The target is the CRISPR type III-B/RAMP module-associated protein Cmr5 from a Candidatus Aenigmatarchaeota archaeon.

Target sequence: MKPQKNNKGNEVRRRKTVGFSSSKGDVTKAQDLALAVTNLISLEEHLAFTAMKTGNSDFHEMAKAVRKIRIMCLRNLIGEPAGELWCSSKHALSAMMRLFEVASKEEGKKCEEYMKAAFDLYQLFWLFKEIGNDGTKTKKA

Starting minibinder sequence: DPEAEKIIEKIRKTLAEAKEVVPKKGLFSPESIRKIAQILALFREFRDKGFSDSEDRELARIL

Structure prediction before any mutation:
């Protein structure tokens, strides 16, 4: 029993042990980073569209700043693979995000269909990362 | 759960092949695309069979 204030700590610790399936506190970090990259791509696109819609170049400059952050995060996640894998990985995450958005607006079988497709793209991203992995685990820990 | 291990081993083998083919022939070569499509089909088969958490963890380890 951990004197940690509360059971929450114990549960989290137990989940970590189970989820180590993981072996992998690293796996959780990599998943969070992939979702962060996904959100950064979406933000970058939104800012670029807002710049066009408003004619205000400040949004374009914000999009450029976001792009730099996104590139740094994606590089930390997948390294420096061949350009085909870099672009394909970015697009897989972007497409996954869009399919999740579409699925959230559907019901029943269509929602299921889009969610499965989104999950397929998520798995494809991890496959691309593994293919580009030159025997060095990109996210070690 | 021999069936799960069989699917995972097919994924591992095909992934090893893709790791050799993709750098040599490019991601979009017909052979690379076939290997990637094979792996995606195996991922779907694994998911559709509804295996246990321990088998899901084993699959995650090769990715």
């Amino acid at each position: 029993m951990k004197p940690q204030k509360n059971n929450k700590g114990n549960e989290v610790r137990r989940r970590k042990t189970v989820g180590f399936s993981s072996s992998k506190g690293d796996v959780t970090k990599a998943q969070d980073l992939a979702l962060a990259v996904t959100n950064l791509i979406s933000l970058e696109e939104h800012l670029a569209f807002t710049a066009m819609k408003t004619g205000n170049s400040d949004f374009h400059e914000m999009a450029k700043a976001v792009r730099k952050i996104r590139i740094m995060c994606l590089r930390n996640l997948i390294g420096e693979p061949a350009g085909e894998l870099w672009c394909s990985s970015k697009h897989a995450l972007s497409a996954m995000m869009r399919l999740f958005e579409v699925a959230s607006k559907e019901e029943g079988k269509k929602c299921e269909e889009y969610m499965k497709a989104a999950f397929d793209l998520y798995q494809l991203f991890w496959l691309f990362k593994e293919i580009g992995n030159d025997g060095t685990k990109t996210k070690k820990a | 759960d021999p069936e799960a291990e069989k699917i995972i081993e097919k994924i591992r083998k095909t992934l090893a092949e893709a790791k050799e083919v993709v750098p040599k022939k490019g991601l979009f070569s017909p052979e690379s695309i076939r290997k990637i499509a094979q792996i995606l089909a195996l991922f779907r088969e694994f998911r559709d069979k509804g295996f246990s958490d321990s088998e899901d963890r084993e699959l995650a380890r090769i990715l």

Every structure and every effect on binding here is a computer prediction, not a measurement.

What happens when the binder's Leu40, in helix 2, is changed to Met?

The mutation is predicted to be helpful, and this variant becomes the current lead. Leucine touches only the target's Leu124, whereas methionine also reaches Asp120 and Leu127. Its longer, more flexible side chain probably fits this largely hydrophobic patch more fully.

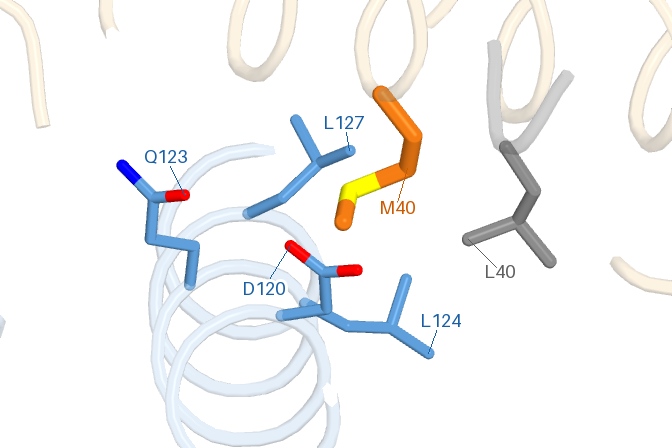
Leu40 to Met, with the old side chain gray, the new one orange, and target Asp120, Gln123, Leu124 and Leu127 blue. Dashes in these pictures mark polar contacts in a single prediction; a bond that most other predictions lack is treated as absent in the text.

How does the binder fare with Lys19 to Asn, Val22 to Phe, Gly50 to Gln and Asp56 to Thr?

This set is predicted to be very harmful, and the binder can no longer be placed reliably. In the current lead, helix 1 offers Lys19 for a salt bridge with target Glu130 and Val22 for contact with target Ile131. Lost charge or added bulk could be responsible, but neither is tested alone.

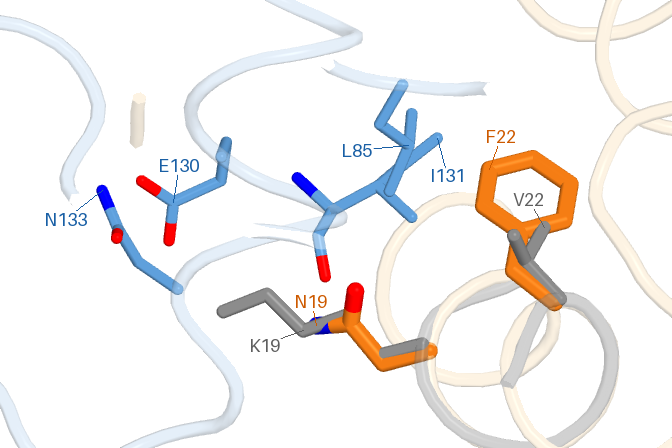
Lys19 to Asn and Val22 to Phe, overlaid on the earlier pose near target Glu130 and Ile131.

What about Arg44 to Ile, in helix 2?

On its own, it is predicted to be very harmful. Arginine forms a salt bridge with the target's Asp120, which the short, uncharged isoleucine only grazes. The binder also moves, and its Arg47 loses a hydrogen bond to target Gln123. The charge pair appears to be an important anchor.

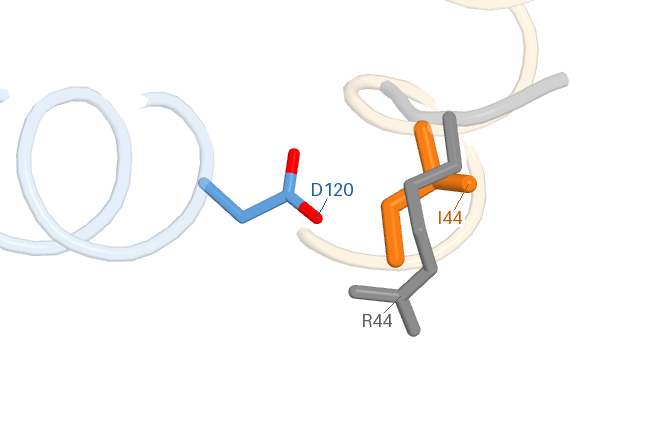
Arg44 to Ile beside target Asp120.

Does Arg57 to Leu make a difference?

It is predicted to be harmless but brings no gain, so the current lead stays. Neither side chain at this helix 3 position keeps steady contact with the target here.

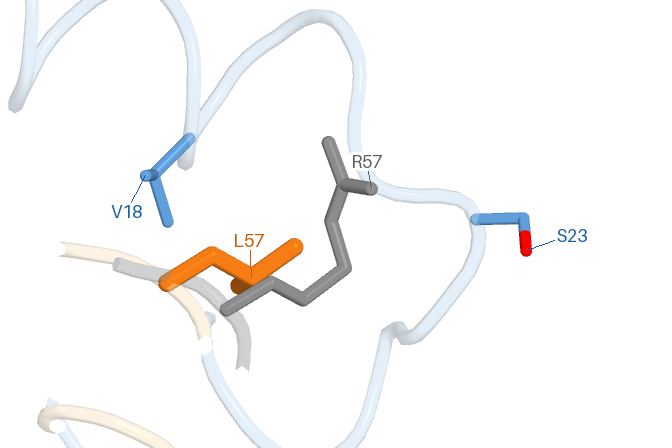
Arg57 to Leu with target Val18 and Ser23.

What comes of combining Phe28 to His, Phe43 to Gln, Asp56 to His and Leu63 to Trp?

Together they are predicted to be harmful. The binder's His28 retains little of phenylalanine's contact with target Glu84, and its Gln43 trades packing against target Gln123 and Leu127 for a hydrogen bond to Gln123. As the binder resettles, its last residue leaves target Trp126 for Leu127 and Glu130. Lost aromatic packing may outweigh these new contacts.

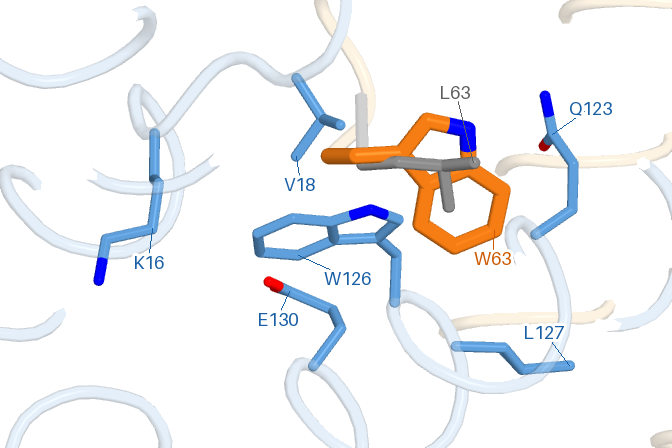
Leu63 to Trp near target Trp126, Leu127 and Glu130, with the old binder overlaid on the new pose.

And Ala60 to Gln, in helix 3?

This mutation is predicted to be harmless, leaving things about level, and it is not kept. Alanine has no steady partner, while glutamine's backbone hydrogen-bonds to that of target Ser21. The binder's Arg47 meanwhile loses its bond to target Gln123, so gain and loss may cancel.

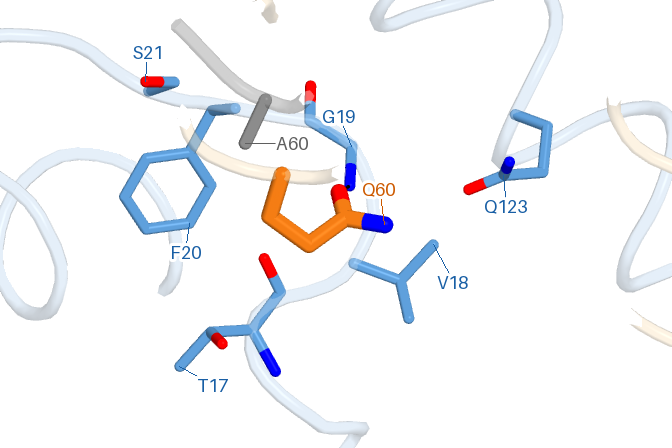
Ala60 to Gln with target Phe20, Ser21 and Gln123.

What does Phe28 to Arg do in the loop after helix 1?

The swap is predicted to be harmless, with no advantage that would replace the current lead. Arginine still lies against the target's Glu84 and adds a salt bridge to it, though the binder sits differently. An aromatic ring thus seems unnecessary here if the contact survives.

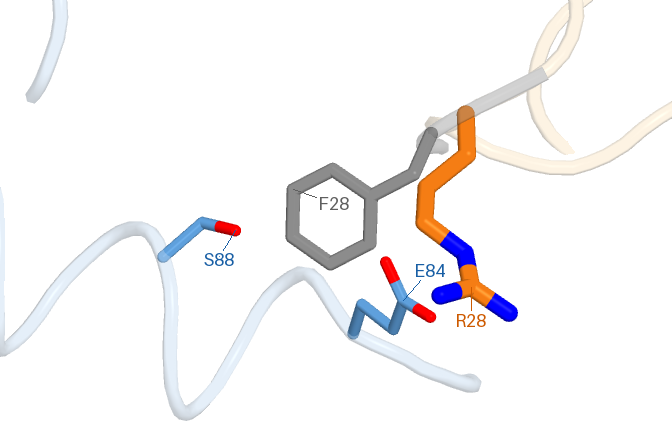
Phe28 to Arg beside target Glu84 and Ser88.

How do Gly26 to Ser, Met40 to Lys, Phe43 to Met and Arg47 to Leu work together?

The variant is predicted to be very harmful, with no dependable bound arrangement. It puts a charge where the binder's Met40 meets target Leu124 and Leu127, removes the neighboring Phe43 ring, and gives up the arginine that links position 47 to target Asp120 and Gln123. Any of these could undermine helix 2's fit.

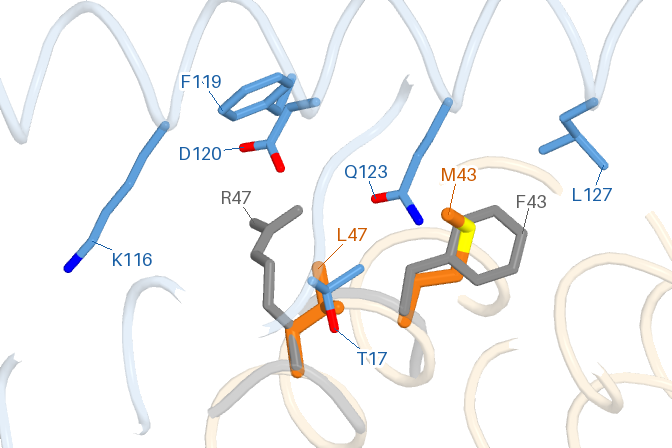
Arg47 to Leu and Phe43 to Met, overlaid on the earlier pose near target Asp120, Gln123 and Leu127.

What is the effect of Phe28 to Ile?

It is predicted to be very harmful. Isoleucine hardly reaches the target's Glu84, and the binder repositions so that its Phe43 leaves target Leu127. Since arginine is tolerated at position 28, reach and shape probably matter more there than hydrophobicity.

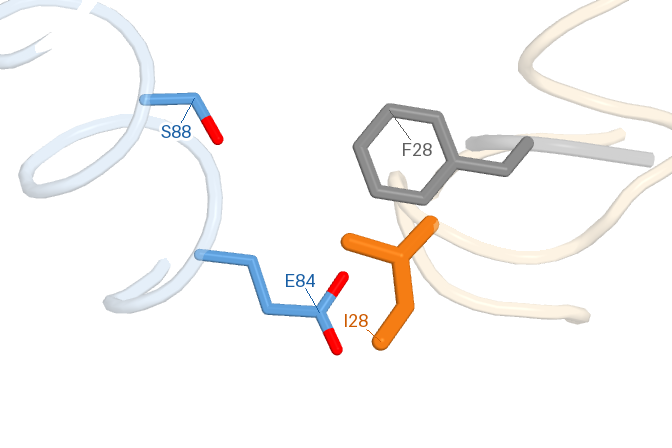
Phe28 to Ile beside target Glu84 and Ser88.

What if a variant carries Gly26 to Glu, Phe43 to Leu, Arg44 to Asn and Arg57 to Tyr?

The combination is predicted to be very harmful. The binder's Glu26 brings a negative charge near target Glu84, its Leu43 only brushes target Gln123, and its Asn44 offers target Asp120 a hydrogen bond in place of a salt bridge. Tyr57 on the binder finds new contacts with target Val27, Gln31 and Trp126, apparently too little to compensate.

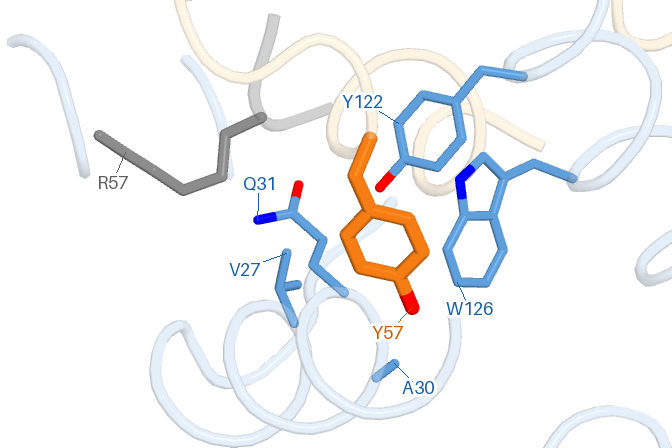
Arg57 to Tyr near target Val27, Gln31 and Trp126, with the old binder overlaid on the new pose.

Where do Ala18 to Tyr, Lys19 to Phe, Leu27 to Met and Ile39 to Leu take the design?

They are predicted to be very harmful, leaving the binder's position uncertain. All the original residues touch the target: Ala18 at Ile131, Lys19 at Glu130, Ile39 at Leu127, and Leu27 at Glu84, Leu85 and Phe128. Large rings on helix 1 may crowd the interface, though the subtler swaps could also contribute.

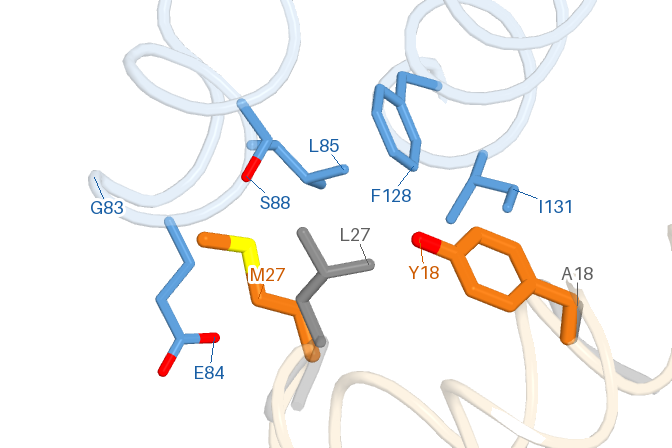
Leu27 to Met and Ala18 to Tyr, overlaid on the earlier pose near target Leu85, Phe128 and Ile131.

How about Phe28 to Val, Arg47 to Lys, Gly50 to Lys and Asp56 to Asn?

This variant is predicted to be very harmful and yields no trustworthy complex. Valine is short and branched like isoleucine, so it may likewise fall short of target Glu84. Lysine keeps the charge at binder position 47 but may not engage target Asp120 and Gln123 as arginine does.

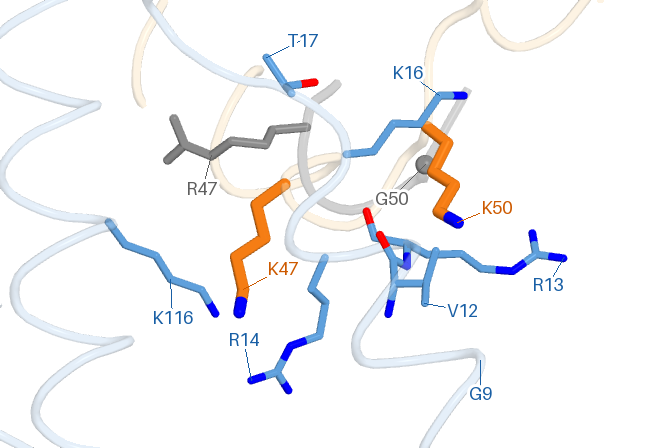
Arg47 to Lys and Gly50 to Lys, overlaid on the earlier pose near target Arg13, Arg14, Lys16 and Lys116.

What follows from Leu27 to Met, Ile36 to Glu, Phe51 to Leu and Asp53 to Ser?

These mutations are predicted to be very harmful, and no clear binding position emerges. The binder's Ile36 normally rests against target Ile131, an unfavorable neighbor for a charged glutamate. Leu27 to Met also alters an interface residue, so the cause remains open.

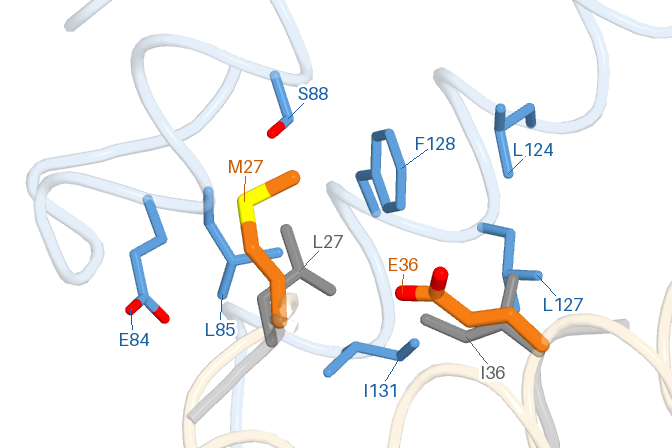
Leu27 to Met and Ile36 to Glu, overlaid on the earlier pose near target Leu85, Phe128 and Ile131.

Does Phe43 to Tyr, in helix 2, change anything?

The added hydroxyl is predicted to be harmless, without a benefit, and the current lead stands. Tyrosine keeps contact with target Gln123 but not Leu127. The binder's Met40 and Leu63 now touch that glutamine, perhaps making up for the hydrogen bond its Arg47 loses there.

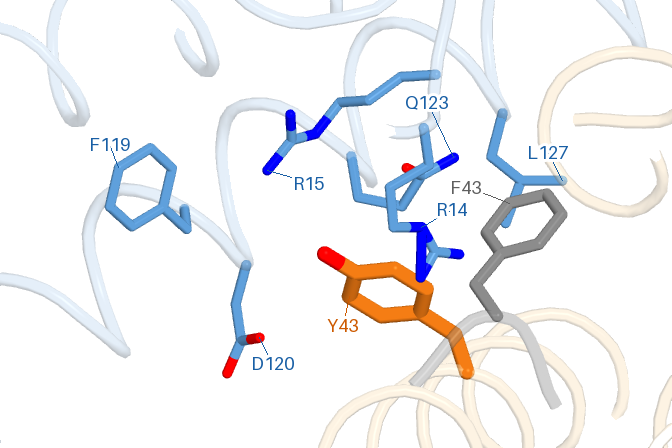
Phe43 to Tyr with target Asp120, Gln123 and Leu127.

What happens with Arg44 to Thr, Gly50 to Leu, Arg57 to Glu and Leu63 to Ala?

The set is predicted to be very harmful. The binder loses its position 44 salt bridge to target Asp120, its position 63 contact with target Trp126, and its Phe43 contact with target Leu127. The missing arginine is a plausible cause, given the result of replacing it alone.

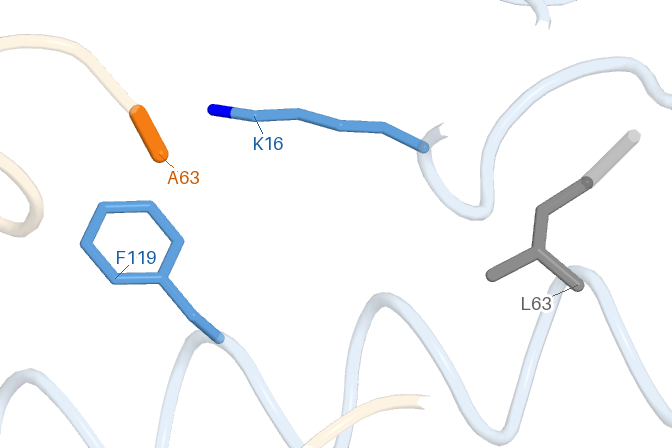
Leu63 to Ala near target Lys16 and Phe119, with the old binder overlaid on the new pose.

How does a variant with Leu15 to Phe, Leu27 to His, Phe28 to Leu and Phe43 to Leu compare?

It is predicted to be very harmful, and where it would sit is unclear. A polar histidine may poorly replace the leucine nestled against target Leu85 and Phe128. The binder's contacts with target Glu130, Glu84, Gln123 and Leu127 are also at stake, so no one mutation can be blamed.

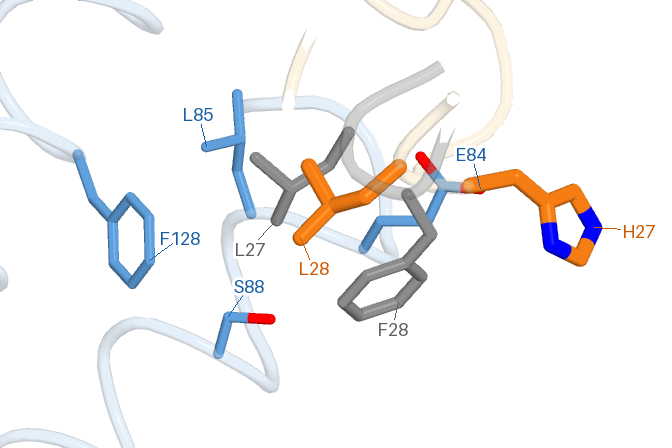
Leu27 to His and Phe28 to Leu, overlaid on the earlier pose near target Glu84, Leu85 and Phe128.

What about Pro23 to Arg, Asp53 to Ala, Arg57 to Leu and Ala60 to Gln?

Together they are predicted to be helpful, and this variant, which retains Met40, becomes the current lead. The binder settles differently and engages helix 3: its Leu57, Gln60 and Arg61 gain contacts with target Phe20, Val27 and Trp126, respectively. This added packing seems to outweigh Arg61's closeness to the positive target Lys129, along with losses on helix 1, where Ala18 leaves target Ile131 and Lys19 moves there from its salt bridge with target Glu130.

Binder positions 23 and 53 have no steady target contact before or after. Since Arg57 to Leu and Ala60 to Gln each change little alone, the benefit may arise from their pairing or involve the other mutations.

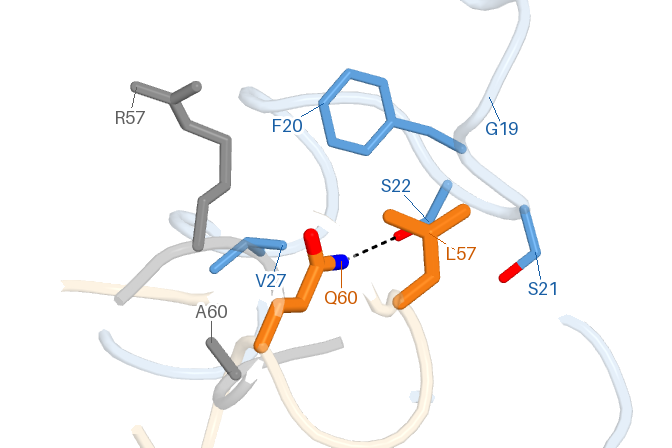
Arg57 to Leu and Ala60 to Gln near target Phe20 and Val27, with the old binder overlaid on the new pose.

What does Lys25 to Gly do at the end of helix 1?

It is predicted to be harmful. Neither residue steadily touches the target, so direct contacts do not explain the result. Glycine may loosen the helix end and so alter the binder's seating. Its Met40, Gln60 and Arg61 part from target Leu127, Val27 and Trp126, respectively, although its Lys19 regains target Glu130 and its Leu63 returns to target Trp126.

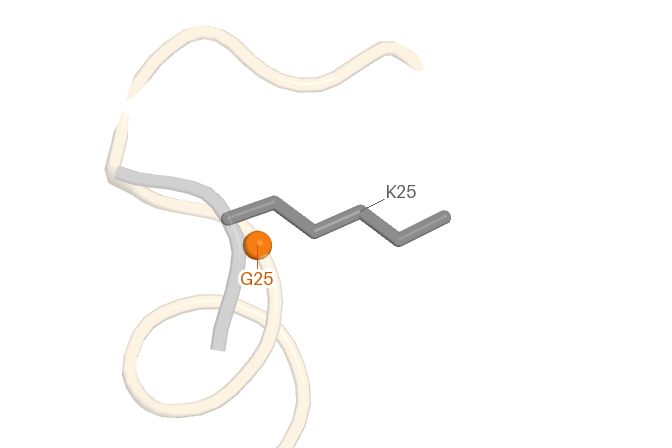
Lys25 to Gly, with no target residue near enough to draw.

What results from Met40 to Gln, Arg44 to Phe, Arg47 to Met and Glu55 to Ser?

This combination is predicted to be very harmful, leaving no reliable placement. It removes both arginines that pair with target Asp120, makes binder position 40 polar beside the target's leucines, and shortens a loop residue that touches target Phe20. The lost charge pairing is a likely contributor.

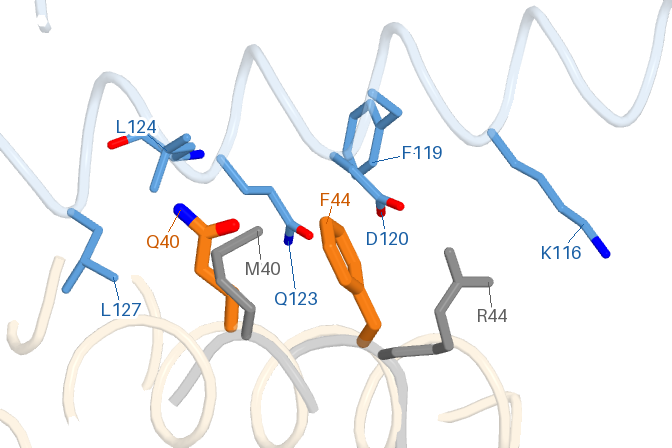
Met40 to Gln and Arg44 to Phe, overlaid on the earlier pose near target Asp120, Leu124 and Leu127.

Which design comes out best overall?

The best carries Pro23 to Arg, Leu40 to Met, Asp53 to Ala, Arg57 to Leu and Ala60 to Gln. It is predicted to be far better than the starting binder, and its interface is modelled with confidence.

Final sequence: DPEAEKIIEKIRKTLAEAKEVVRKKGLFSPESIRKIAQIMALFREFRDKGFSASEDLELQRIL

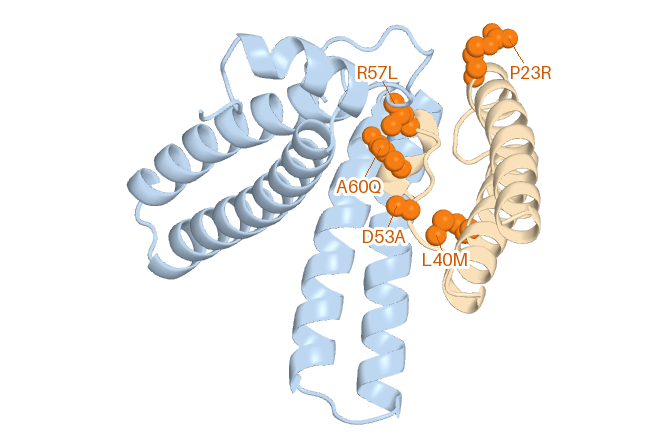
The whole final complex, with the target pale blue, the binder pale orange and the side chains that differ from the start as orange spheres.

What does this target want from a binder?

The predictions favor a helix 2 that combines hydrophobic packing with positive charge. The binder's Ile36, Ile39, Met40 and Phe43 cover the target's Leu124, Leu127 and Ile131, with methionine preferred over leucine at 40 and tyrosine tolerated at 43. Its Arg44 and Arg47 pair with target Asp120. The evidence is firmest for Arg44, since Arg47 is only ever changed alongside other residues.

In the binder's first loop, the favored arrangement has Leu27 against target Leu85 and Phe128, and a long side chain at 28, Phe or Arg, against target Glu84. Helix 1 rests on target Glu130 and Ile131, while helix 3, with Leu57, Gln60 and Arg61, extends the interface to target Phe20, Val27 and Trp126.

Among single mutations in the binder, the predictions argue against isoleucine at 28 or 44 and glycine at 25. Less certainly, because the evidence comes from combined mutations, they also disfavor charged or polar residues at 36 and 40, bulky rings on the contact face of helix 1, and a negative charge near target Glu84.